User: What surface does my 77-residue minibinder cover on its target, a TfoX N-terminal domain-containing protein from Pseudomonadota?

Target: MAVSREFLDHVQDALTSLGAVRVRRMFGGAGLYWQDVFFAILSEETLYFRVDEKTEPDYIAAGCDPFIYQQRGKTVKLPYYAVPEALFDEPESMEAWARDAIAAALRVKKKES

Starting binder: SRARARALELVMDLVGRPSAVERAIRRVRTRRYPPEFLESLAELSEDYAAEVESPRERRLFERLARASREVARRAAQ

Predicted structure:
């Protein structure tokens, strides 16, 4: 499995302040949802947050890599970036970056309607 | 590709939401989608169905995959 139980627990602990975050395993990783809003990916012991044009620059400036999914020999880039590892030691920053990811996901849904 | 990314995000949104999968099956049959999107959706739905433990969810994603392929095939005729 690409995501250990220990890492799942670590991430859920780091995001406790958001309240009811659901976790669903899929495609060898896991997805995180806040009120049915998909905002984060767990893959290969890495946490990725949803971005849009407003938030992506912060990740690029921090040197974070985008999420790339490979299946059936095909490569798909999704609008998610690895979080800076320092956030795991900075609970208030982690919460702020997570809330920004949820907001980005909501903005994208709004534009699609 | 953009079509595959959109299909993957749709599957990600549907996980754990049986009623939403049922609505997606109806939309695939009633709305017009690019064939590449439908082919990607079918492949991703099959892959998820093969790993999910819930029999209900497995059957729903299998149905979504079949509907997507059927519509893609008709669009090619």
């Amino acid at each position: 499995m690409a995501v250990s139980r220990e890492f799942l627990d670590h991430v859920q602990d780091a995001l406790t302040s958001l309240g009811a975050v659901r976790v669903r395993r899929m495609f060898g990783g896991a997805g995180l949802y806040w009120q049915d809003v998909f905002f984060a990916i767990l893959s290969e012991e890495t946490l990725y947050f949803r971005v849009d044009e407003k938030t992506e620059p912060d990740y690029i400036a921090a040197g974070c890599d985008p999420f790339i999914y490979q299946q059936r020999g095909k490569t798909v880039k999704l609008p998610y970036y690895a979080v800076p590892e320092a956030l795991f030691d900075e609970p208030e920053s982690m919460e702020a970056w997570a809330r920004d990811a949820i907001a980005a996901a909501l903005r994208v849904k709004k534009k699609e309607s | 590709s953009r079509a595959r990314a959109r299909a993957l995000e749709l599957v990600m949104d549907l996980v754990g939401r049986p009623s939403a999968v049922e609505r997606a099956i109806r939309r695939v049959r009633t709305r017009r989608y690019p064939p590449e999107f439908l082919e990607s959706l079918a492949e991703l739905s099959e892959d998820y169905a093969a790993e999910v433990e819930s029999p209900r969810e497995r059957r729903l994603f299998e149905r979504l995959a079949r509907a997507s392929r059927e519509v893609a095939r008709r669009a090619a005729q």

Model: It covers strands and loops where the target's M26, F27, F38, Y69 and L78 form a hydrophobic patch, bordered by its basic R24, R50, R72 and K74. The binder meets them with helices 1 and 3. All structures and binding effects here are computed predictions, with no laboratory measurement behind them.

User: What's the effect of the binder substitution L44->Y?

Model: Positive, as predicted. In helix 3, leucine only grazes target F27, Y69 and Q71. Tyrosine rests against that Y69, probably helped by its longer reach, and binder E43 gains a salt bridge to target R72. This becomes the current lead, the base for the next step.

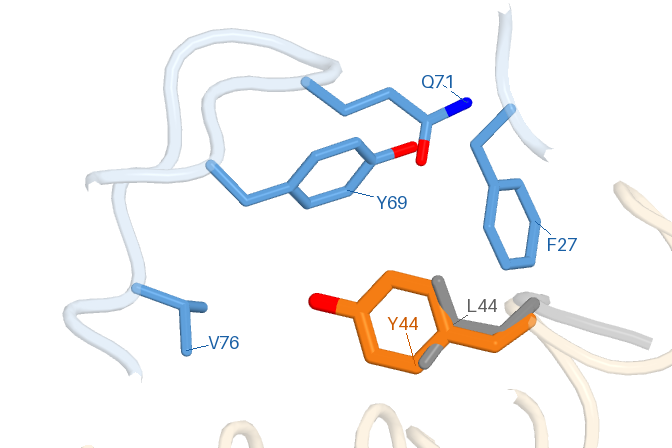
L44->Y, with the old side chain gray, the new one orange, and target F27, Y69, Q71 and V76 blue. Each close-up shows one of several predicted models, with close polar atoms joined by dashes; the description keeps to bonds found in a majority of the models.

User: Does E9->N + D13->E + A20->H + R56->E improve binding?

Model: Yes, a predicted improvement. In helix 1, N9 trades a salt bridge with target R50 for a hydrogen bond to target Y80, while the longer E13 reaches target F38. H20 in helix 2 skims target D36, and position 56 in helix 4 has no stable contact. All four enter the current lead, though none can be credited alone.

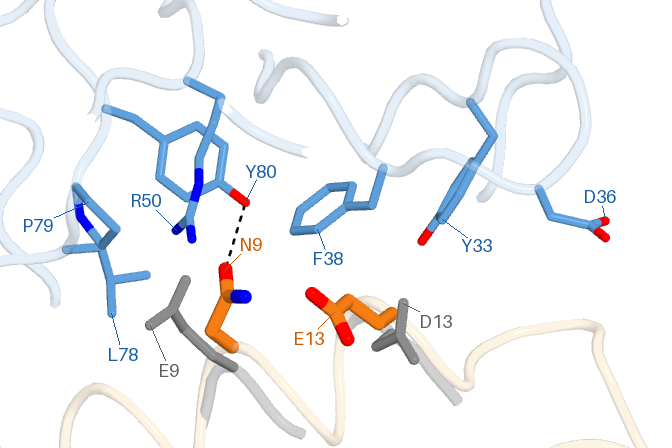
E9->N + D13->E near target F38, R50, P79 and Y80.

User: Is P35->I affinity-enhancing, affinity-reducing or affinity-neutral?

Model: Affinity-neutral in the model. Neither residue at this helix 3 position holds a target contact, which may explain the indifference. The current lead keeps proline.

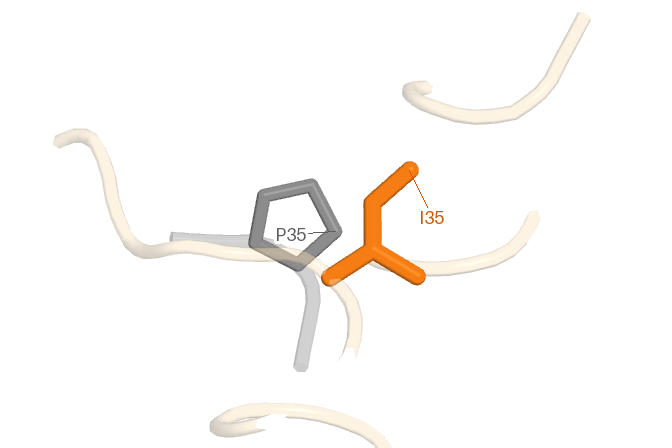
P35->I, with no target residue close enough to draw.

User: Label D47->F as gain, loss or neutral for binding.

Model: A large predicted loss. Aspartate in helix 3 pairs with target R72. Phenylalanine instead touches target F27, Y69, Q71, V76 and L78, but the binder shifts and its L8 leaves target F27 and Y69. The ring may compete for a surface that is already occupied. D47 stays.

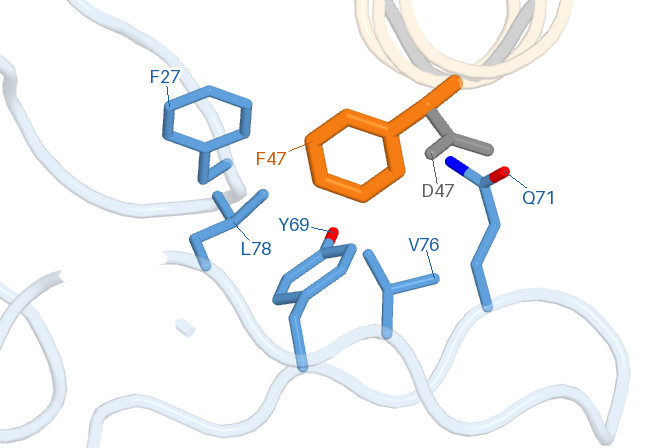
D47->F near target F27, Y69, Q71, V76 and L78, with the old binder laid onto the new pose.

User: Should I expect E13->Q to leave binding intact, or change it?

Model: Expect a change for the worse, so E13 stays. Both side chains lie against target F38, and the contacts offer no clear explanation. The negative charge may suit this generally basic surface.

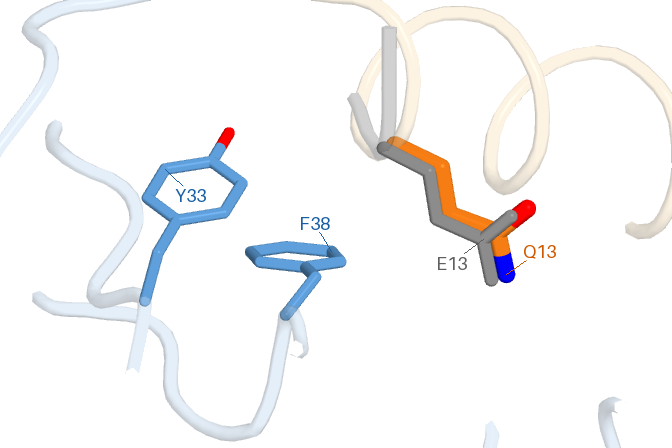
E13->Q beside target Y33 and F38.

User: Is E43->Q an upgrade or a downgrade?

Model: Neither; a predicted sideways move. Glutamine in helix 3 loses the salt bridge to target R72 but still leans against it, suggesting that this charge pairing is dispensable. The current lead is unchanged.

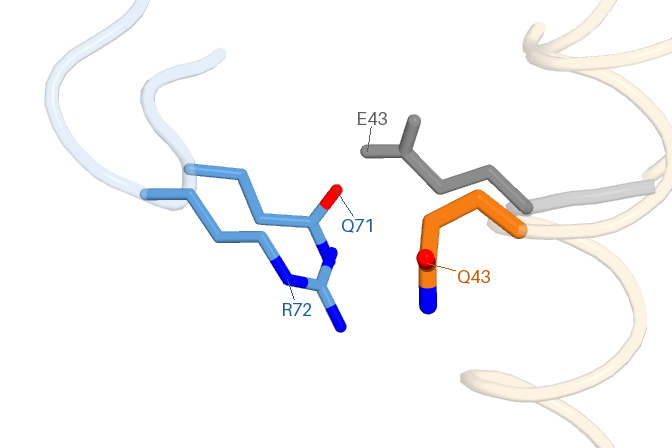
E43->Q beside target Q71 and R72.

User: What's the effect of G16->W + R31->L + E43->A?

Model: Strongly negative, by prediction. At the end of helix 1, glycine just brushes target R24, whereas tryptophan spreads over target R22, R24, Y33 and D36. Binder loop position 31 loses a faint contact with target S113, and A43 nearly lets go of target R72. Either the added bulk or the lost contacts could be responsible, and the set is dropped.

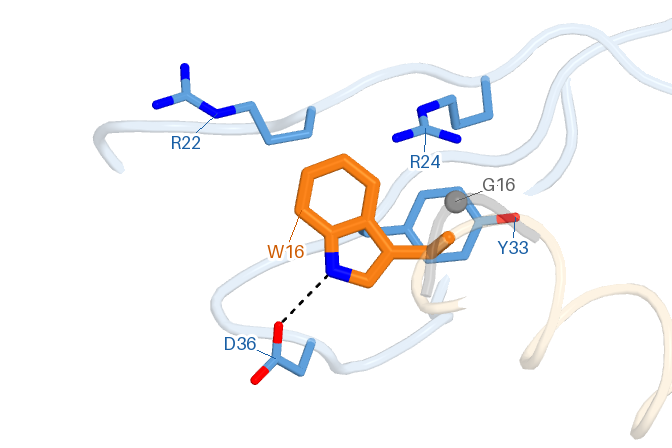
G16->W among target R22, R24, Y33 and D36.

User: Does L8->D represent an improvement?

Model: No, a large predicted regression. Leucine in helix 1 nestles among target F27, Y69 and L78. Aspartate offers only a hydrogen bond to that Y69, and binder V11 and M12 lose target F27. Burying a charge in this greasy patch is probably costly, and L8 stays.

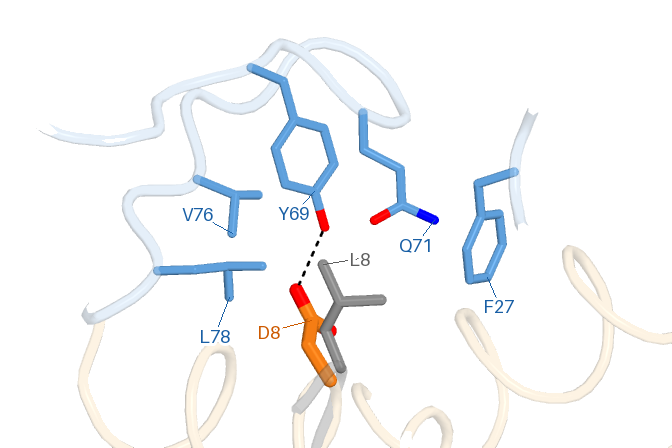
L8->D among target F27, Y69 and L78.

User: Categorise A5->Q + V15->I + E43->K by its effect on affinity.

Model: Sharply affinity-reducing in the model. In helix 1, Q5 reaches target P79, and I15 keeps valine's contacts with target R24 and M26. K43 replaces the salt bridge to target R72 with neighbouring positive charges. Repulsion is a plausible cause, although this step doesn't isolate it. Nothing carries forward.

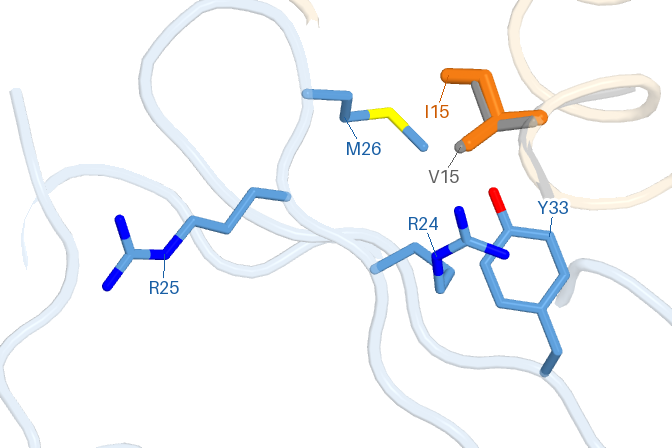
V15->I near target R24, R25, M26 and Y33.

User: Gain, loss or neutral for R4->K + E13->I + R31->F + Y48->D?

Model: A large predicted loss. The variant cannot be placed reliably, so its contacts are unknown. In the current lead, which stands, R4 lies near target K74, E13 meets target F38, and R31 grazes target S113. Y48 in helix 3 covers target M26 and F27, where aspartate seems a poor match, but any of the four could contribute.

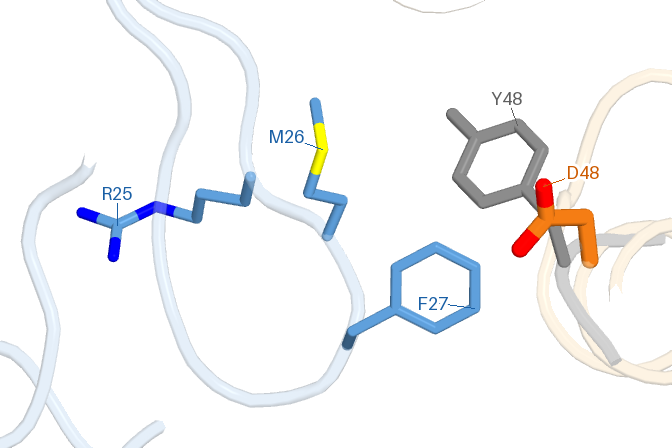
Y48->D near target R25, M26 and F27, with the variant laid onto the earlier design's pose.

User: Would A5->S + R17->P + E51->Y leave binding intact?

Model: It is predicted to change it for the worse. S5 gains a hydrogen bond to the backbone of target K77, while loop residue P17 loses arginine's salt bridge to target D36. In helix 3, Y51 lies against target R25 and M26 but gives up glutamate's hydrogen bond to the backbone of target F27. That bond may matter, though the effects are entangled. The set is not kept.

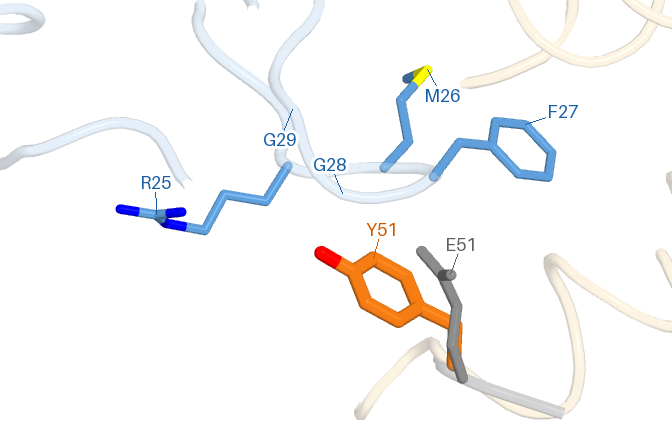
E51->Y beside target R25, M26 and F27.

User: Upgrade or downgrade for N9->M + M12->F + H20->G + A75->Q?

Model: A predicted downgrade. M9 exchanges the hydrogen bond to target Y80 for nonpolar contact with target F38, L78, P79 and Y80. F12 in helix 1 keeps methionine's partners, including target M26 and F27, while G20 and Q75 have no lasting contact. Lost polarity at 9 or a rigid ring at 12 might be the cost. The current lead holds.

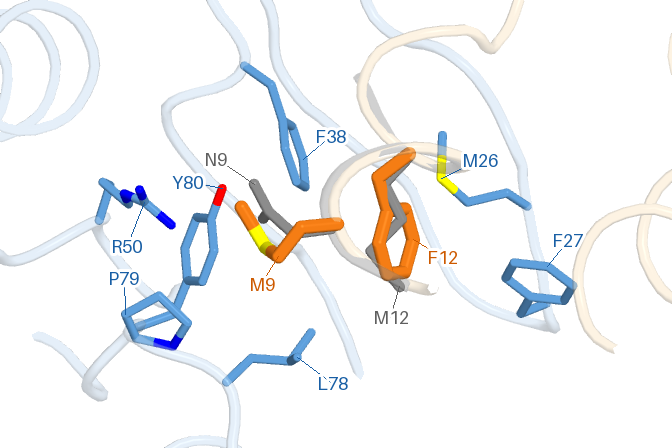
M12->F + N9->M near target M26, F27, F38, L78 and Y80.

User: What effect does L8->F + N9->W + E51->P have?

Model: A strongly negative one, as modelled. The binder shifts: F8 leaves target Y69 and reaches target F38, I41 and Y80, and W9 loses the hydrogen bond to that Y80. P51 lets go of target M26 and F27. The larger rings may displace helix 1, and proline may distort helix 3. None is retained.

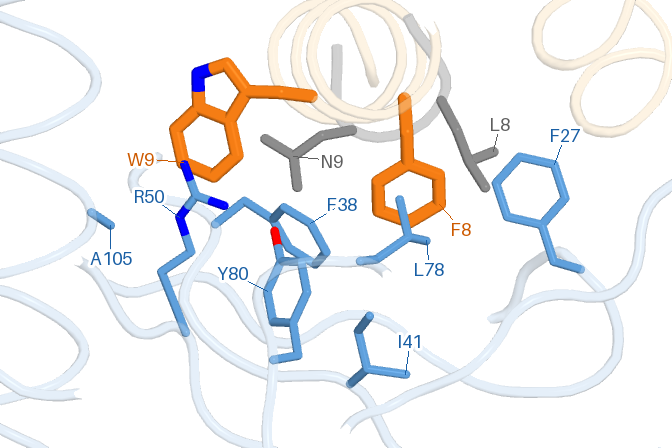
L8->F + N9->W among target F27, F38, I41, L78 and Y80.

User: Is R6->E + R17->P + E57->T an improvement?

Model: Yes, a predicted improvement, and it becomes the current lead. P17 still touches target D36 without the salt bridge, and removes a positive charge beside target R22. Binder G16 gains a backbone hydrogen bond to target Y33, while E6 and T57 hold no stable contact. Less repulsion or a stiffer loop could help, but P17 also appears in an earlier losing combination, so it guarantees nothing.

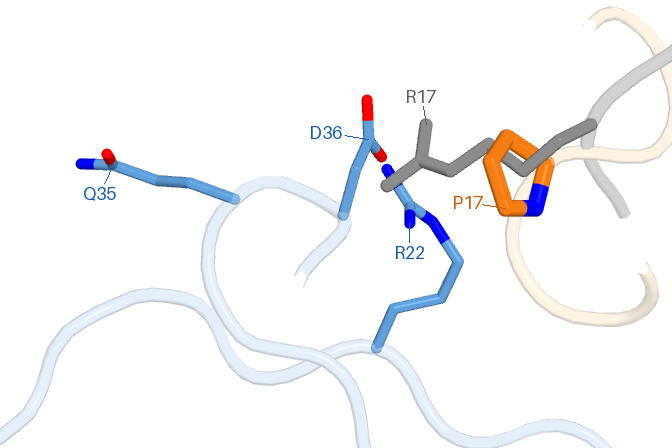
R17->P near target R22, Q35 and D36.

User: How would you categorise R4->L + N9->M + M12->F?

Model: Strongly affinity-reducing, by prediction, with no trustworthy bound arrangement. In the current lead, R4 touches target K74, N9 hydrogen-bonds to target R50 and Y80, and M12 sits in the hydrophobic patch. Both sets containing M9 and F12 fare badly, which casts suspicion on the pair without separating them. This set is dropped too.

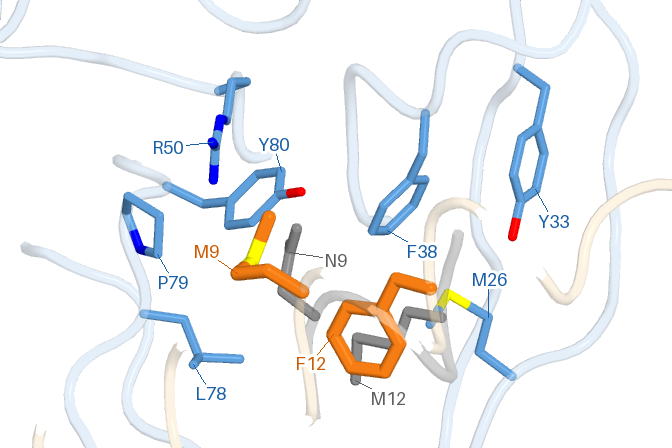
M12->F + N9->M near target M26, F38, R50 and Y80.

User: Label N9->F + V15->E + G16->E as gain, loss or neutral.

Model: A large predicted loss, leaving the current lead in place. The new contacts are too uncertain to read. Phenylalanine cannot make N9's side-chain hydrogen bonds, and E15 puts charge where valine meets target R24 and M26. E16 might disturb glycine's backbone bonds to target R22 and Y33.

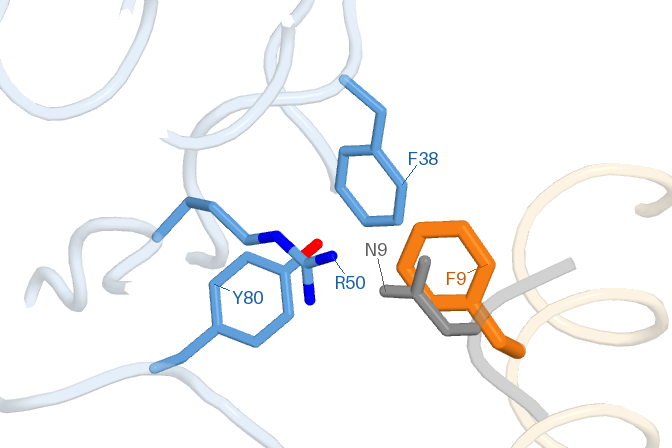
N9->F beside target F38, R50 and Y80.

User: Should I expect Y48->V to change binding?

Model: Yes, expect it to be far worse. Tyrosine covers target M26 and F27, and with valine the model finds no dependable placement. This lone substitution shows that the prediction relies on Y48, which stays. Valine is probably too short to reach the target loop, and it is also less comfortable in a helix.

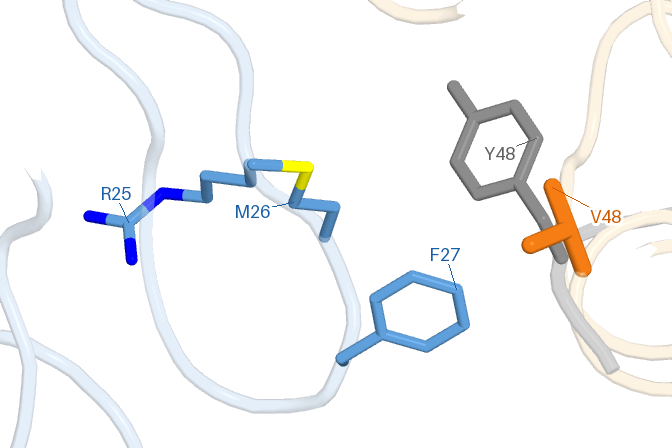
Y48->V near target R25, M26 and F27, with the variant laid onto the earlier design's pose.

User: Is N9->D an upgrade or a downgrade?

Model: Neither; predicted binding is about the same. Aspartate keeps the hydrogen bond to target Y80 and turns the one to target R50 into a salt bridge. Either short polar side chain seems to serve, and N9 stays.

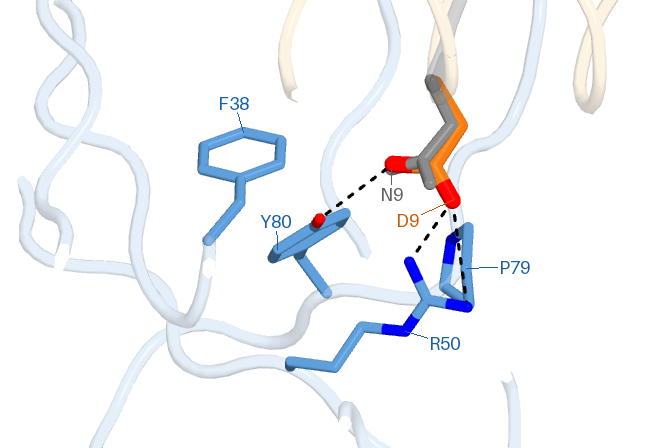
N9->D near target F38, R50, P79 and Y80.

User: Which design comes out best overall?

Model: The one carrying R6->E + E9->N + D13->E + R17->P + A20->H + L44->Y + R56->E + E57->T, which is predicted to bind far better than the start, with a confidently modelled interface.

Final binder: SRARAEALNLVMELVGPPSHVERAIRRVRTRRYPPEFLESLAEYSEDYAAEVESPETRRLFERLARASREVARRAAQ

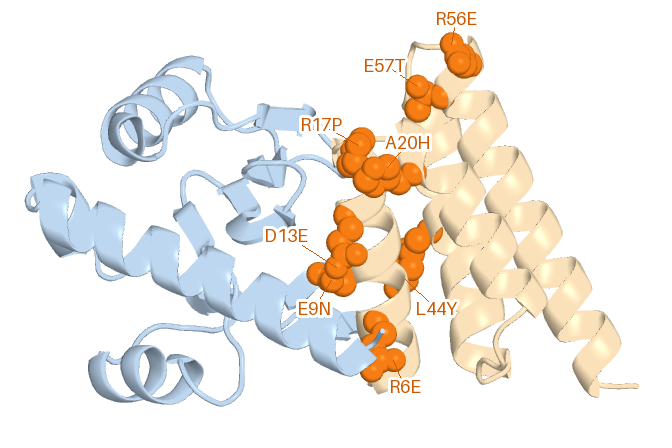
The whole final complex, with the target pale blue, the binder pale orange, and side chains that differ from the start as orange spheres.

User: What does this target want from a binder?

Model: The predictions favor hydrophobic cover around target M26 and F27, supplied by binder L8, V11, M12, V15 and Y48. Single substitutions support leucine over aspartate at 8, tyrosine over valine at 48, and tyrosine over leucine at 44.

Around that core, they favor asparagine or aspartate at binder position 9 for target R50 and Y80, glutamate at 13, and aspartate at 47 for target R72. Position 43 accepts glutamate or glutamine. Binder G16, P17 and E51 belong to the best interface too, although their evidence comes only from combined substitutions.

The predictions argue against putting charge into the hydrophobic patch, shrinking binder Y48 and, less certainly, placing lysine opposite target R72. They also discourage adding bulk just to touch more surface: variants with new rings at binder positions 8, 9, 16 or 47 all fare far worse, even where the rings make extra contacts.